The target is an ATPase from Ignavibacteriota.

Target sequence: MKKLISLFAVLLFASSFSYAQESKVVEAEFKISGNCGMCKARLEKVMKIKEVKFAKWDKTTKLMKVAYLSPDITVDSLKHRAAEVGHDTDKFKADDAVYAKLPKCCLYRDNPTTH

Starting antibody Fv, with heavy chain (HC) and light chain (LC) each numbered sequentially: VH: EVQLVESGGGLVQPGGSLRLSCAASGFTFSDYLMNWVRQAPGKGLEWVGEIYSKDYSYTTHYAESVKGRFTISRDDSKNSLYLQMNSLKTEDTAVYYCARLYILRGSFSDDESDEDPWGQGTTVTVSS VL: DIVMTQTPLSLSVTPGQPASISCKSSQSLQQIFGKIFLNWVLQKPGQSPQRLIYELSKRDSGVPDRFSGSGSGTDFTLKISRVEAEDVGVYYCMQTFDGVTFGQGTKLEIK

Predicted structure:
């Protein structure tokens, strides 16, 4: 009787710890500046990490749709990755030198209505 | 057209090792996440594991039944996928397929109609 | 792991009659940007598996429109409106939402 109660208590406690550490697939959308199919290819490539399950950038809406593992990675980390390869987001701006090296069709700052 | 051809199957004793190969052609192999799937005699399909492309640092995942015993690798310069099987058990007896599967964690394009090509399979028999 | 349970495991059908195969997942297959990663695979006698249906209801190229997939949450169905002799084989549901797991298979035979 007493050994059975102790075993049940241990099992319940272990179950509680498991819940606290679960990763979950989460959807997010955020704007990334860009113009063209080359921008789409670059932006989707930089999102190819194990924590990102789906990434699609639309050149018309400028929206990046992502499905990612939370809390393993954050939306801010993904926005930062876009900025690292030359593409502005609401929270992070690409370094001027990195931006300047983009192909001409990708120089979205030359059209200020999209910034 | 798109082809996947497995090889390296055979008869091996429990505790033994085998290395399976899969030769790919007709598509840009290096762009794709690749899978191993097996089918025991008279049984259903069982996913064995996957390996991501170089852009994902060749990350791998395995079914629990093979984790720690099987290792998936690839050589993009040879368009080849490999399965190293160690510490083989009789329950590992199966036809082994390589396949390109449409899965959430490899879905990054508007091309939702990519085919899921499968090889013809190679037979592994683990028996005393 | 997400467990996929198929019913029936064996189905014997008179040619021209409908067939229905049920697949139930142990966890909800979450819709991700309008997509449900539930697929149907056919293995004809002596052949490798081939995909029939992806994203719940989308037929692969060359798959006749007599095949249809439907469902939501944990309950999924493959229907064949009129079974033909070439439809014999084993049908698997396959979830590709979180890892890859297959149902047990449903063997379709002609009566």
């Amino acid at each position: 009787m007493k050994k059975l109660i102790s075993l049940f208590a241990v099992l319940l406690f272990a179950s509680s710890f498991s819940y606290a550490q679960e990763s979950k697939v989460v959807e997010a959308e955020f704007k990334i500046s860009g113009n063209c199919g080359m921008c789409k290819a670059r932006l989707e490539k930089v999102m190819k990490i194990k924590e990102v399950k789906f990434a699609k950038w639309d050149k018309t809406t400028k929206l990046m749709k992502v499905a990612y593992l939370s809390p393993d990675i954050t939306v801010d980390s993904l926005k930062h990755r876009a900025a690292e390869v030359g593409h502005d987001t609401d929270k992070f701006k690409a370094d001027d030198a990195v931006y300047a090296k983009l192909p001409k069709c990708c120089l979205y700052r030359d059209n200020p209505t999209t910034h | 057209e798109v082809q996947l051809v497995e090889s390296g199957g055979g008869l091996v004793q429990p505790g033994g090792s085998l290395r399976l190969s899969c030769a790919a052609s007709g598509f840009t192999f290096s762009d794709y996440l690749m899978n191993w799937v097996r089918q025991a005699p008279g049984k259903g399909l069982e996913w064995v594991g996957e390996i991501y492309s170089k852009d994902y640092s060749y990350t791998t995942h395995y079914a629990e039944s093979v984790k720690g015993r099987f290792t998936i690798s690839r050589d993009d310069s040879k368009n080849s996928l490999y399965l190293q099987m160690n510490s083989l058990k009789t329950e590992d007896t199966a036809v082994y397929y390589c396949a390109r599967l449409y899965i959430l964690r490899g879905s990054f394009s508007d091309d939702e109609s990519d085919e899921d090509p499968w090889g013809q399979g190679t037979t592994v028999t683990v028996s005393s | 792991d997400i467990v996929m349970t198929q019913t029936p495991l064996s189905l014997s059908v008179t040619p021209g009659q409908p067939a229905s195969i049920s697949c139930k997942s142990s966890q909800s297959l979450q819709q991700i940007f309008g997509k449900i990663f539930l697929n149907w695979v056919l293995q004809k006698p002596g052949q490798s598996p081939q995909r029939l249906i992806y994203e719940l209801s989308k037929r692969d190229s060359g798959v006749p429109d007599r095949f249809s997939g439907s469902g939501s949450g944990t309950d999924f169905t493959l229907k064949i409106s009129r079974v033909e002799a070439e439809d014999v084989g084993v049908y698997y549901c396959m979830q590709t939402f979180d890892g890859v797991t297959f149902g047990q298979g449903t063997k379709l035979e002609i009566k």

Every structure here, and every call on whether an edit strengthens, weakens or preserves binding, is computed rather than measured.

How does the HC p.Phe108Gly variant fare against the target compared with the starting design?

Prediction: It fares about equally. HC Phe108, in CDR-H3, rests against target Met47, Lys48 and the stretch from Val52 to Ala55. Glycine has no side chain and keeps no lasting contact, so the ring appears to contribute less than its broad footprint suggests. The starting design remains the incumbent, the best design so far and the basis for the next trial.

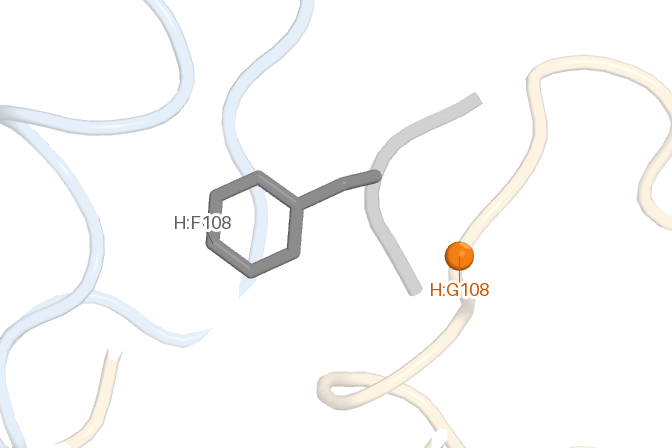
HC p.Phe108Gly, with the old binder laid onto the new pose, the old side chain gray and the new one orange; target residues, blue in close-ups, are too distant to be drawn here. Each close-up shows one of several predicted models, with close polar atoms joined by dashes; a bond that most other predictions lack is treated as absent in the text.

How does LC p.Lys35Gln alter the way the binder recognises the target?

Prediction: Recognition worsens. LC Lys35, in CDR-L1, grazes target Phe54. With glutamine that contact goes, the binder shifts, and HC Phe108 loses touch with target Lys48, Val52 and Ala55. Lysine's long hydrocarbon stem may suit the aromatic neighbour better than a shorter side chain ending in a polar amide. The edit is dropped.

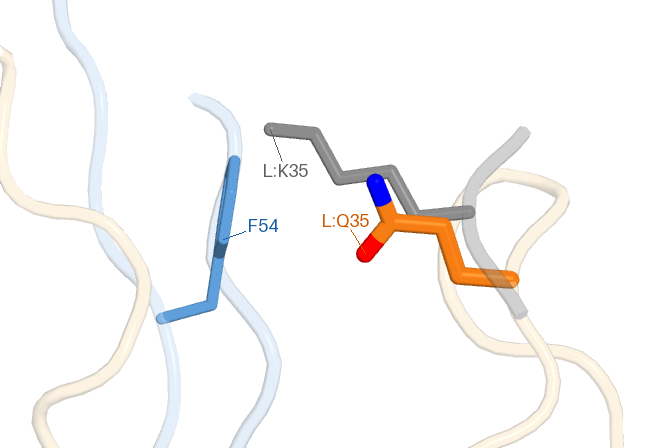
LC p.Lys35Gln, shown with target Phe54.

What verdict would you give LC p.Ile32His for binding the target?

Prediction: Strongly unfavourable; expected binding goes down sharply. LC Ile32, in CDR-L1, only brushes target Val25, Glu27 and Ala67, yet the histidine variant cannot be placed reliably on the target. A polar ring may fit poorly beside the small nonpolar valine and alanine, although such light contacts do not fully explain so large a loss. Isoleucine stays.

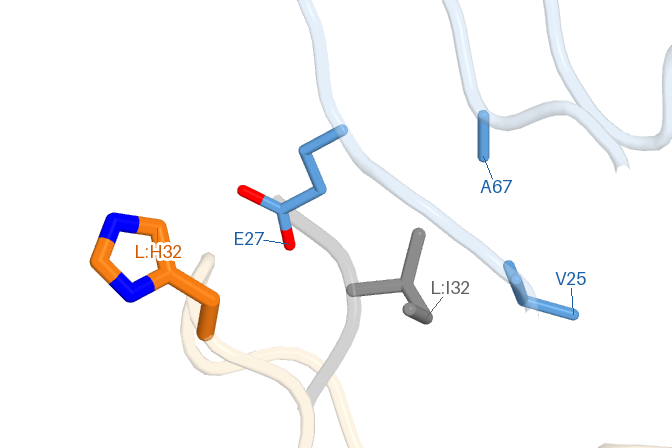
LC p.Ile32His laid onto the earlier design's pose, with target Val25, Glu27 and Ala67.

Can you tell me whether LC p.Phe33Asp improves or worsens binding to the target?

Prediction: It greatly worsens computed binding. LC Phe33, in CDR-L1, lies across the target's strands, against Glu27, Glu29, Phe54, Lys65, Val66 and Ala67, and its backbone hydrogen-bonds to target Glu27. The aspartate variant has no dependable bound position. The likely cause is the loss of a broad nonpolar surface, perhaps compounded by a negative charge near the target's glutamates. The incumbent stands.

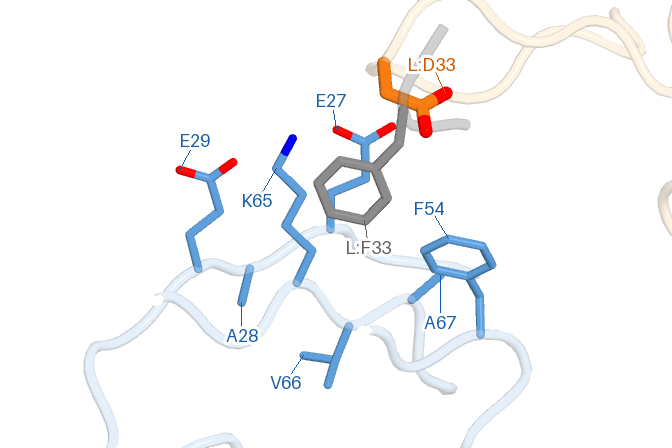
LC p.Phe33Asp laid onto the earlier design's pose, with target residues including Glu27, Glu29, Phe54 and Lys65.

How does the LC p.Phe33Gln variant fare compared with the incumbent?

Prediction: It fares far worse. Where LC Phe33 covered target Phe54 and the neighbouring strands, glutamine yields no convincing arrangement of the complex. Because glutamine is uncharged, repulsion cannot be the whole explanation at this position. The patch seems to need a nonpolar partner, and the edit is set aside.

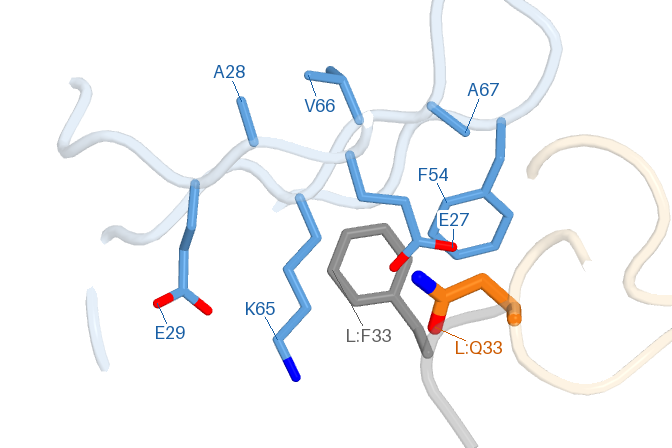
LC p.Phe33Gln, with target residues including Glu27, Phe54, Val66 and Ala67.

What does LC p.Phe33Glu do to recognition of the target?

Prediction: Recognition worsens severely. The ring's contacts give way to a complex too uncertain to interpret. Glutamate reaches farther than aspartate and could in principle pair with target Lys65, but it would also lie near target Glu27 and Glu29. Extra length apparently cannot replace the ring's packing, and phenylalanine is retained.

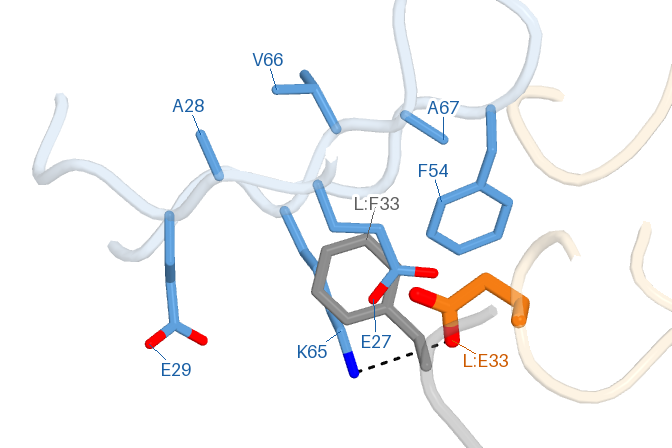
LC p.Phe33Glu, with target residues including Glu27, Glu29, Phe54 and Lys65.

What is your verdict on LC p.Phe33Val?

Prediction: Unfavourable; modelled binding goes down. Valine preserves the backbone hydrogen bond to target Glu27 and still meets target Phe54, but it no longer packs against target Glu27, Glu29, Lys65, Val66 or Ala67. The loss is milder than with the polar replacements, suggesting that nonpolar character keeps the loop seated while a full ring is needed to cover the patch. The incumbent is unchanged.

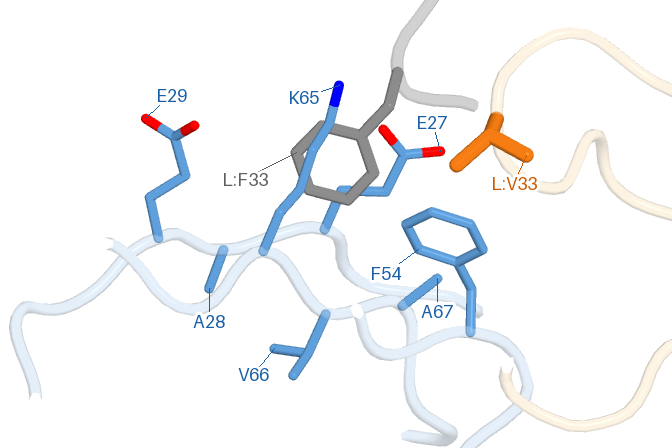
LC p.Phe33Val, with target residues including Glu27, Phe54, Lys65 and Val66.

Does HC p.Phe108Val improve or worsen binding to the target?

Prediction: Neither; it looks neutral. The ring's spread of contacts around target Lys48 and Phe54 is replaced by a faint touch on target Lys56, while nearby HC Leu104 gains contact with target Phe54. That gain may offer some compensation, but since glycine is also tolerated, the simpler inference is that this side chain matters little. The edit is not carried forward.

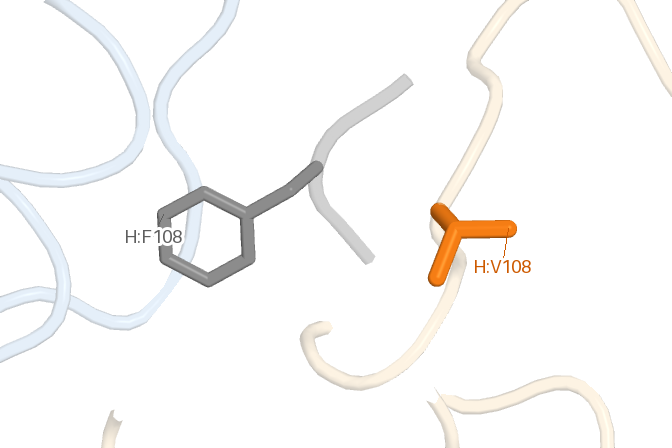
HC p.Phe108Val, with the old binder laid onto the new pose and no target residue near enough to draw.

Could you briefly describe how the HC p.Ser113Asn variant compares with the incumbent?

Prediction: It fares about the same. Neither serine nor asparagine holds a contact with the target from this CDR-H3 position. Elsewhere, packing lapses between HC Arg105 and target Lys53 and between HC Phe108 and target Val52, without evident cost. Exchanging small polar residues that do not engage the target plausibly changes little, and serine stays.

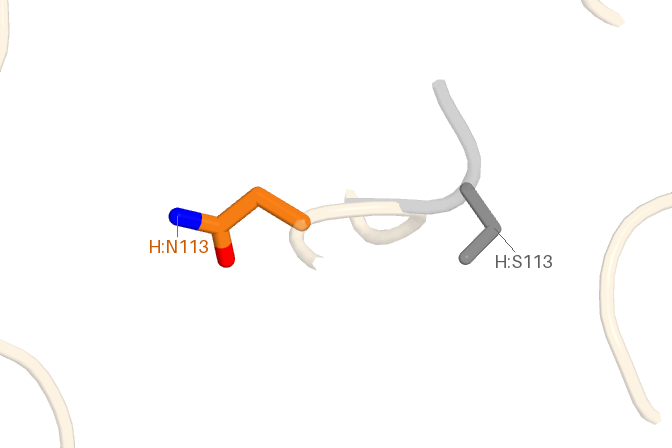
HC p.Ser113Asn, with the old binder laid onto the new pose and no target residue within drawing range.

How does LC p.Lys35Met affect the binder's recognition of the target?

Prediction: Recognition improves. Methionine settles against target Phe54, which lysine only skimmed. HC Leu104 also gains contact with that ring and HC Arg105 with target Lys50, while HC Phe108 loses target Val52. Glutamine removed the same charge and did worse, so the benefit probably comes from a long, flexible, nonpolar side chain meeting an aromatic surface. This variant becomes the incumbent.

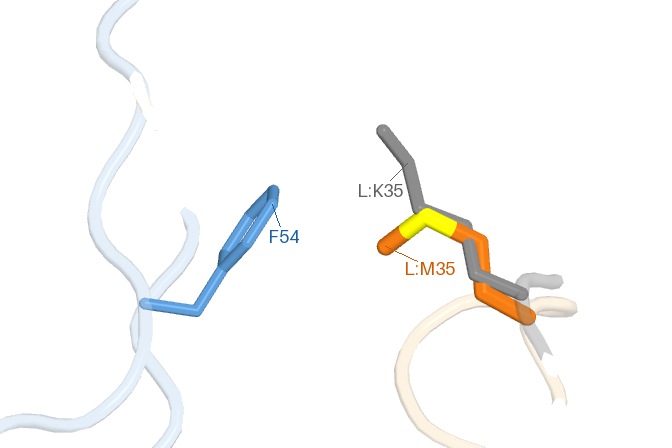
LC p.Lys35Met, shown with target Phe54.

How would you judge HC p.Arg105Gln for binding the target?

Prediction: Favourable; expected binding goes up. In the incumbent, HC Arg105 of CDR-H3 hydrogen-bonds to the backbone of target Ile49 and Lys50 and leans on target Lys50 and Lys53, bringing its positive charge close to that of Lys53. Glutamine keeps those hydrogen bonds and the packing against Lys53. It adds hydrogen bonds to the backbone of target Val52 and to target Lys53, along with a backbone-to-backbone bond to that lysine. A neutral amide can both donate and accept hydrogen bonds, so it likely fits this loop better while relieving repulsion. The edit joins LC Met35 in the incumbent.

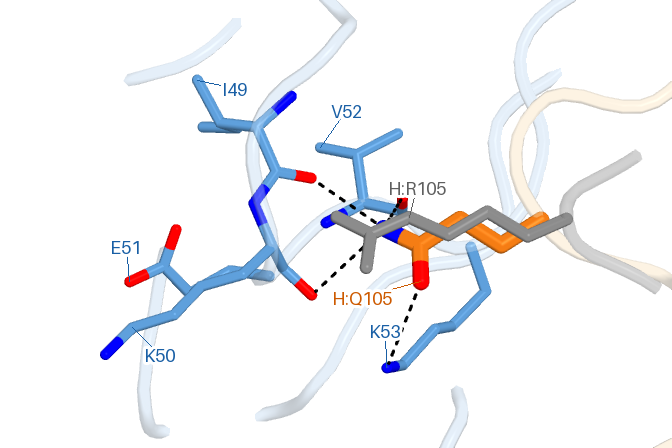
HC p.Arg105Gln, with target Ile49, Lys50, Glu51, Val52 and Lys53.

Can you say whether LC p.Phe33Lys helps or harms binding?

Prediction: It harms computed binding badly. The incumbent's LC Phe33 sits against target Glu27, Phe54, Lys65 and Val66, whereas the lysine variant finds no trustworthy placement. A positive charge might seem a match for the target's nearby glutamates, but acidic, neutral polar and basic replacements have now all done far worse, which points again to nonpolar packing. The edit is discarded.

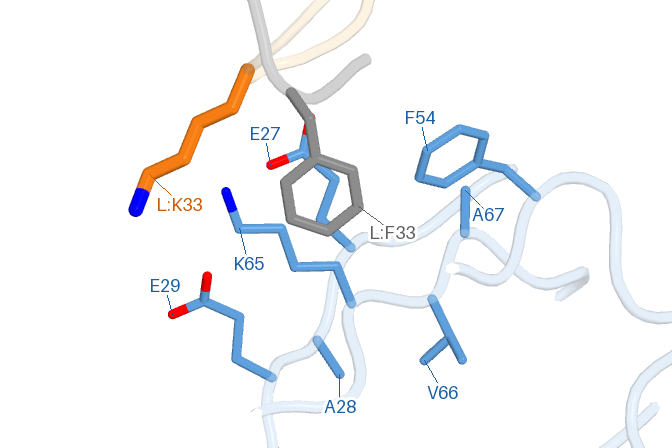
LC p.Phe33Lys laid onto the earlier design's pose, with target residues including Glu27, Glu29, Phe54 and Lys65.

How does the HC p.Gln105Trp variant fare beside the incumbent?

Prediction: It fares worse. Tryptophan still lies against target Lys53 but makes none of glutamine's hydrogen bonds to target Ile49, Lys50, Val52 and Lys53. LC Ile32 also loses contact with target Ala67. A new backbone hydrogen bond from HC Ser109 to target Lys56 and contact between LC Phe33 and target Glu29 do not make up the difference. This site seems to reward hydrogen bonding over bulk, and glutamine stays.

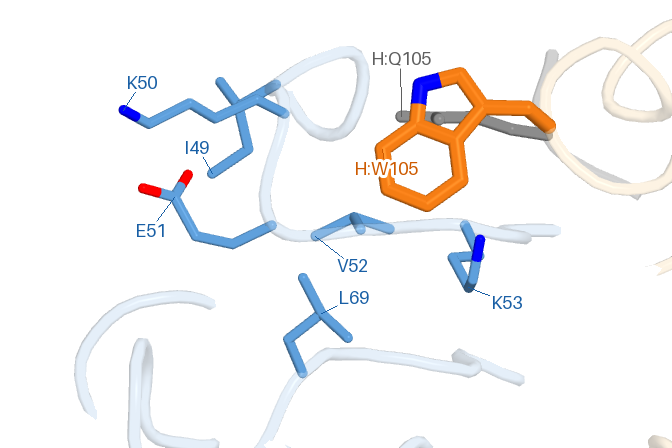
HC p.Gln105Trp, with target Ile49 through Lys53 and Leu69.

How does LC p.Phe97Tyr alter recognition of the target?

Prediction: Recognition improves. LC Phe97, in CDR-L3, makes only glancing contact with target Val25, and tyrosine does the same. The added hydroxyl makes the ring more polar, but no new interaction appears, so the contacts leave the gain unexplained. The edit is carried into the incumbent.

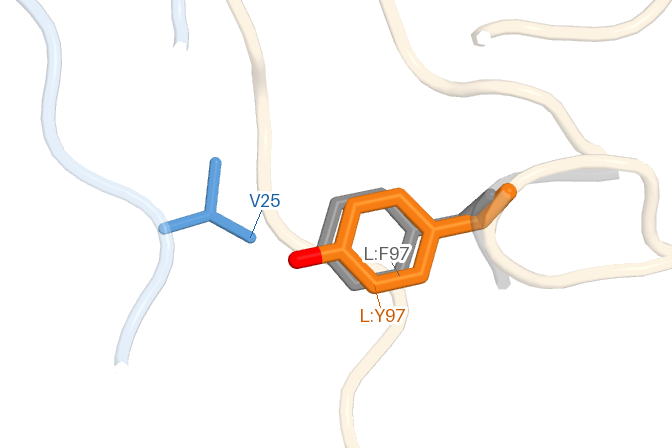
LC p.Phe97Tyr, shown with target Val25.

What verdict does HC p.Asp110Asn earn for binding the target?

Prediction: Neutral; modelled binding is about flat. HC Asp110, in CDR-H3, forms salt bridges with target Lys40 and Lys56 in the starting design but has no persistent contact in the incumbent, which may be why its charge is dispensable. Asparagine just reaches target Lys56, and HC Gln105 loses a hydrogen bond to target Lys53. Aspartate is kept.

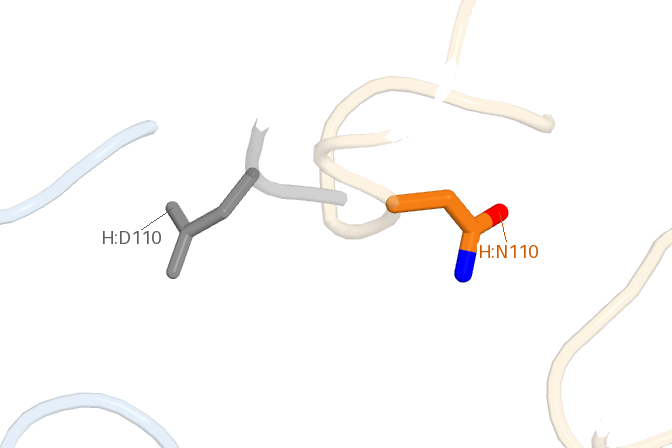
HC p.Asp110Asn, with the old binder laid onto the new pose and no target residue close enough to show.

Which design comes out best overall?

Prediction: The one carrying LC p.Lys35Met, HC p.Arg105Gln and LC p.Phe97Tyr. It is expected to bind far better than the starting design, and its interface is modelled with confidence.

Final design: VH: EVQLVESGGGLVQPGGSLRLSCAASGFTFSDYLMNWVRQAPGKGLEWVGEIYSKDYSYTTHYAESVKGRFTISRDDSKNSLYLQMNSLKTEDTAVYYCARLYILQGSFSDDESDEDPWGQGTTVTVSS VL: DIVMTQTPLSLSVTPGQPASISCKSSQSLQQIFGMIFLNWVLQKPGQSPQRLIYELSKRDSGVPDRFSGSGSGTDFTLKISRVEAEDVGVYYCMQTYDGVTFGQGTKLEIK

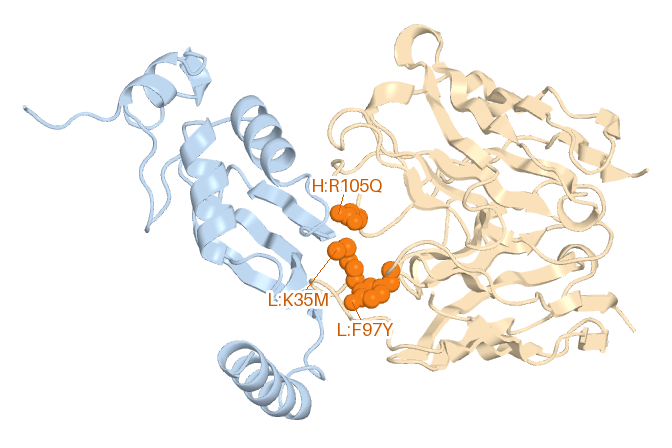
The whole final complex, with the target pale blue, the binder pale orange and the side chains that differ from the start as orange spheres.

What does this target want from a binder?

The predictions favour nonpolar cover for the strand surface around target Phe54. That means a phenylalanine ring at LC 33, a long nonpolar side chain such as methionine at LC 35, and isoleucine at LC 32 beside target Ala67. Along the target's Ile49 to Lys53 segment, they favour a neutral hydrogen-bonding side chain, glutamine, at HC 105. Tyrosine is preferred to phenylalanine at LC 97, for unclear reasons.

In the final model, HC Asp55 also forms salt bridges with target Lys45 and Lys48, HC Tyr56 rests on target Lys48, and HC Leu104 meets target Lys53 and Phe54, though no trial tests these positions. HC 108, 110 and 113 tolerate the replacements tried, even though HC Phe108 touches much of the site.

The predictions argue against polar, charged or smaller side chains at LC 33, histidine at LC 32 and glutamine at LC 35. At HC 105, they disfavour both a positive charge beside target Lys53 and a bulky ring that gives up the hydrogen bonds.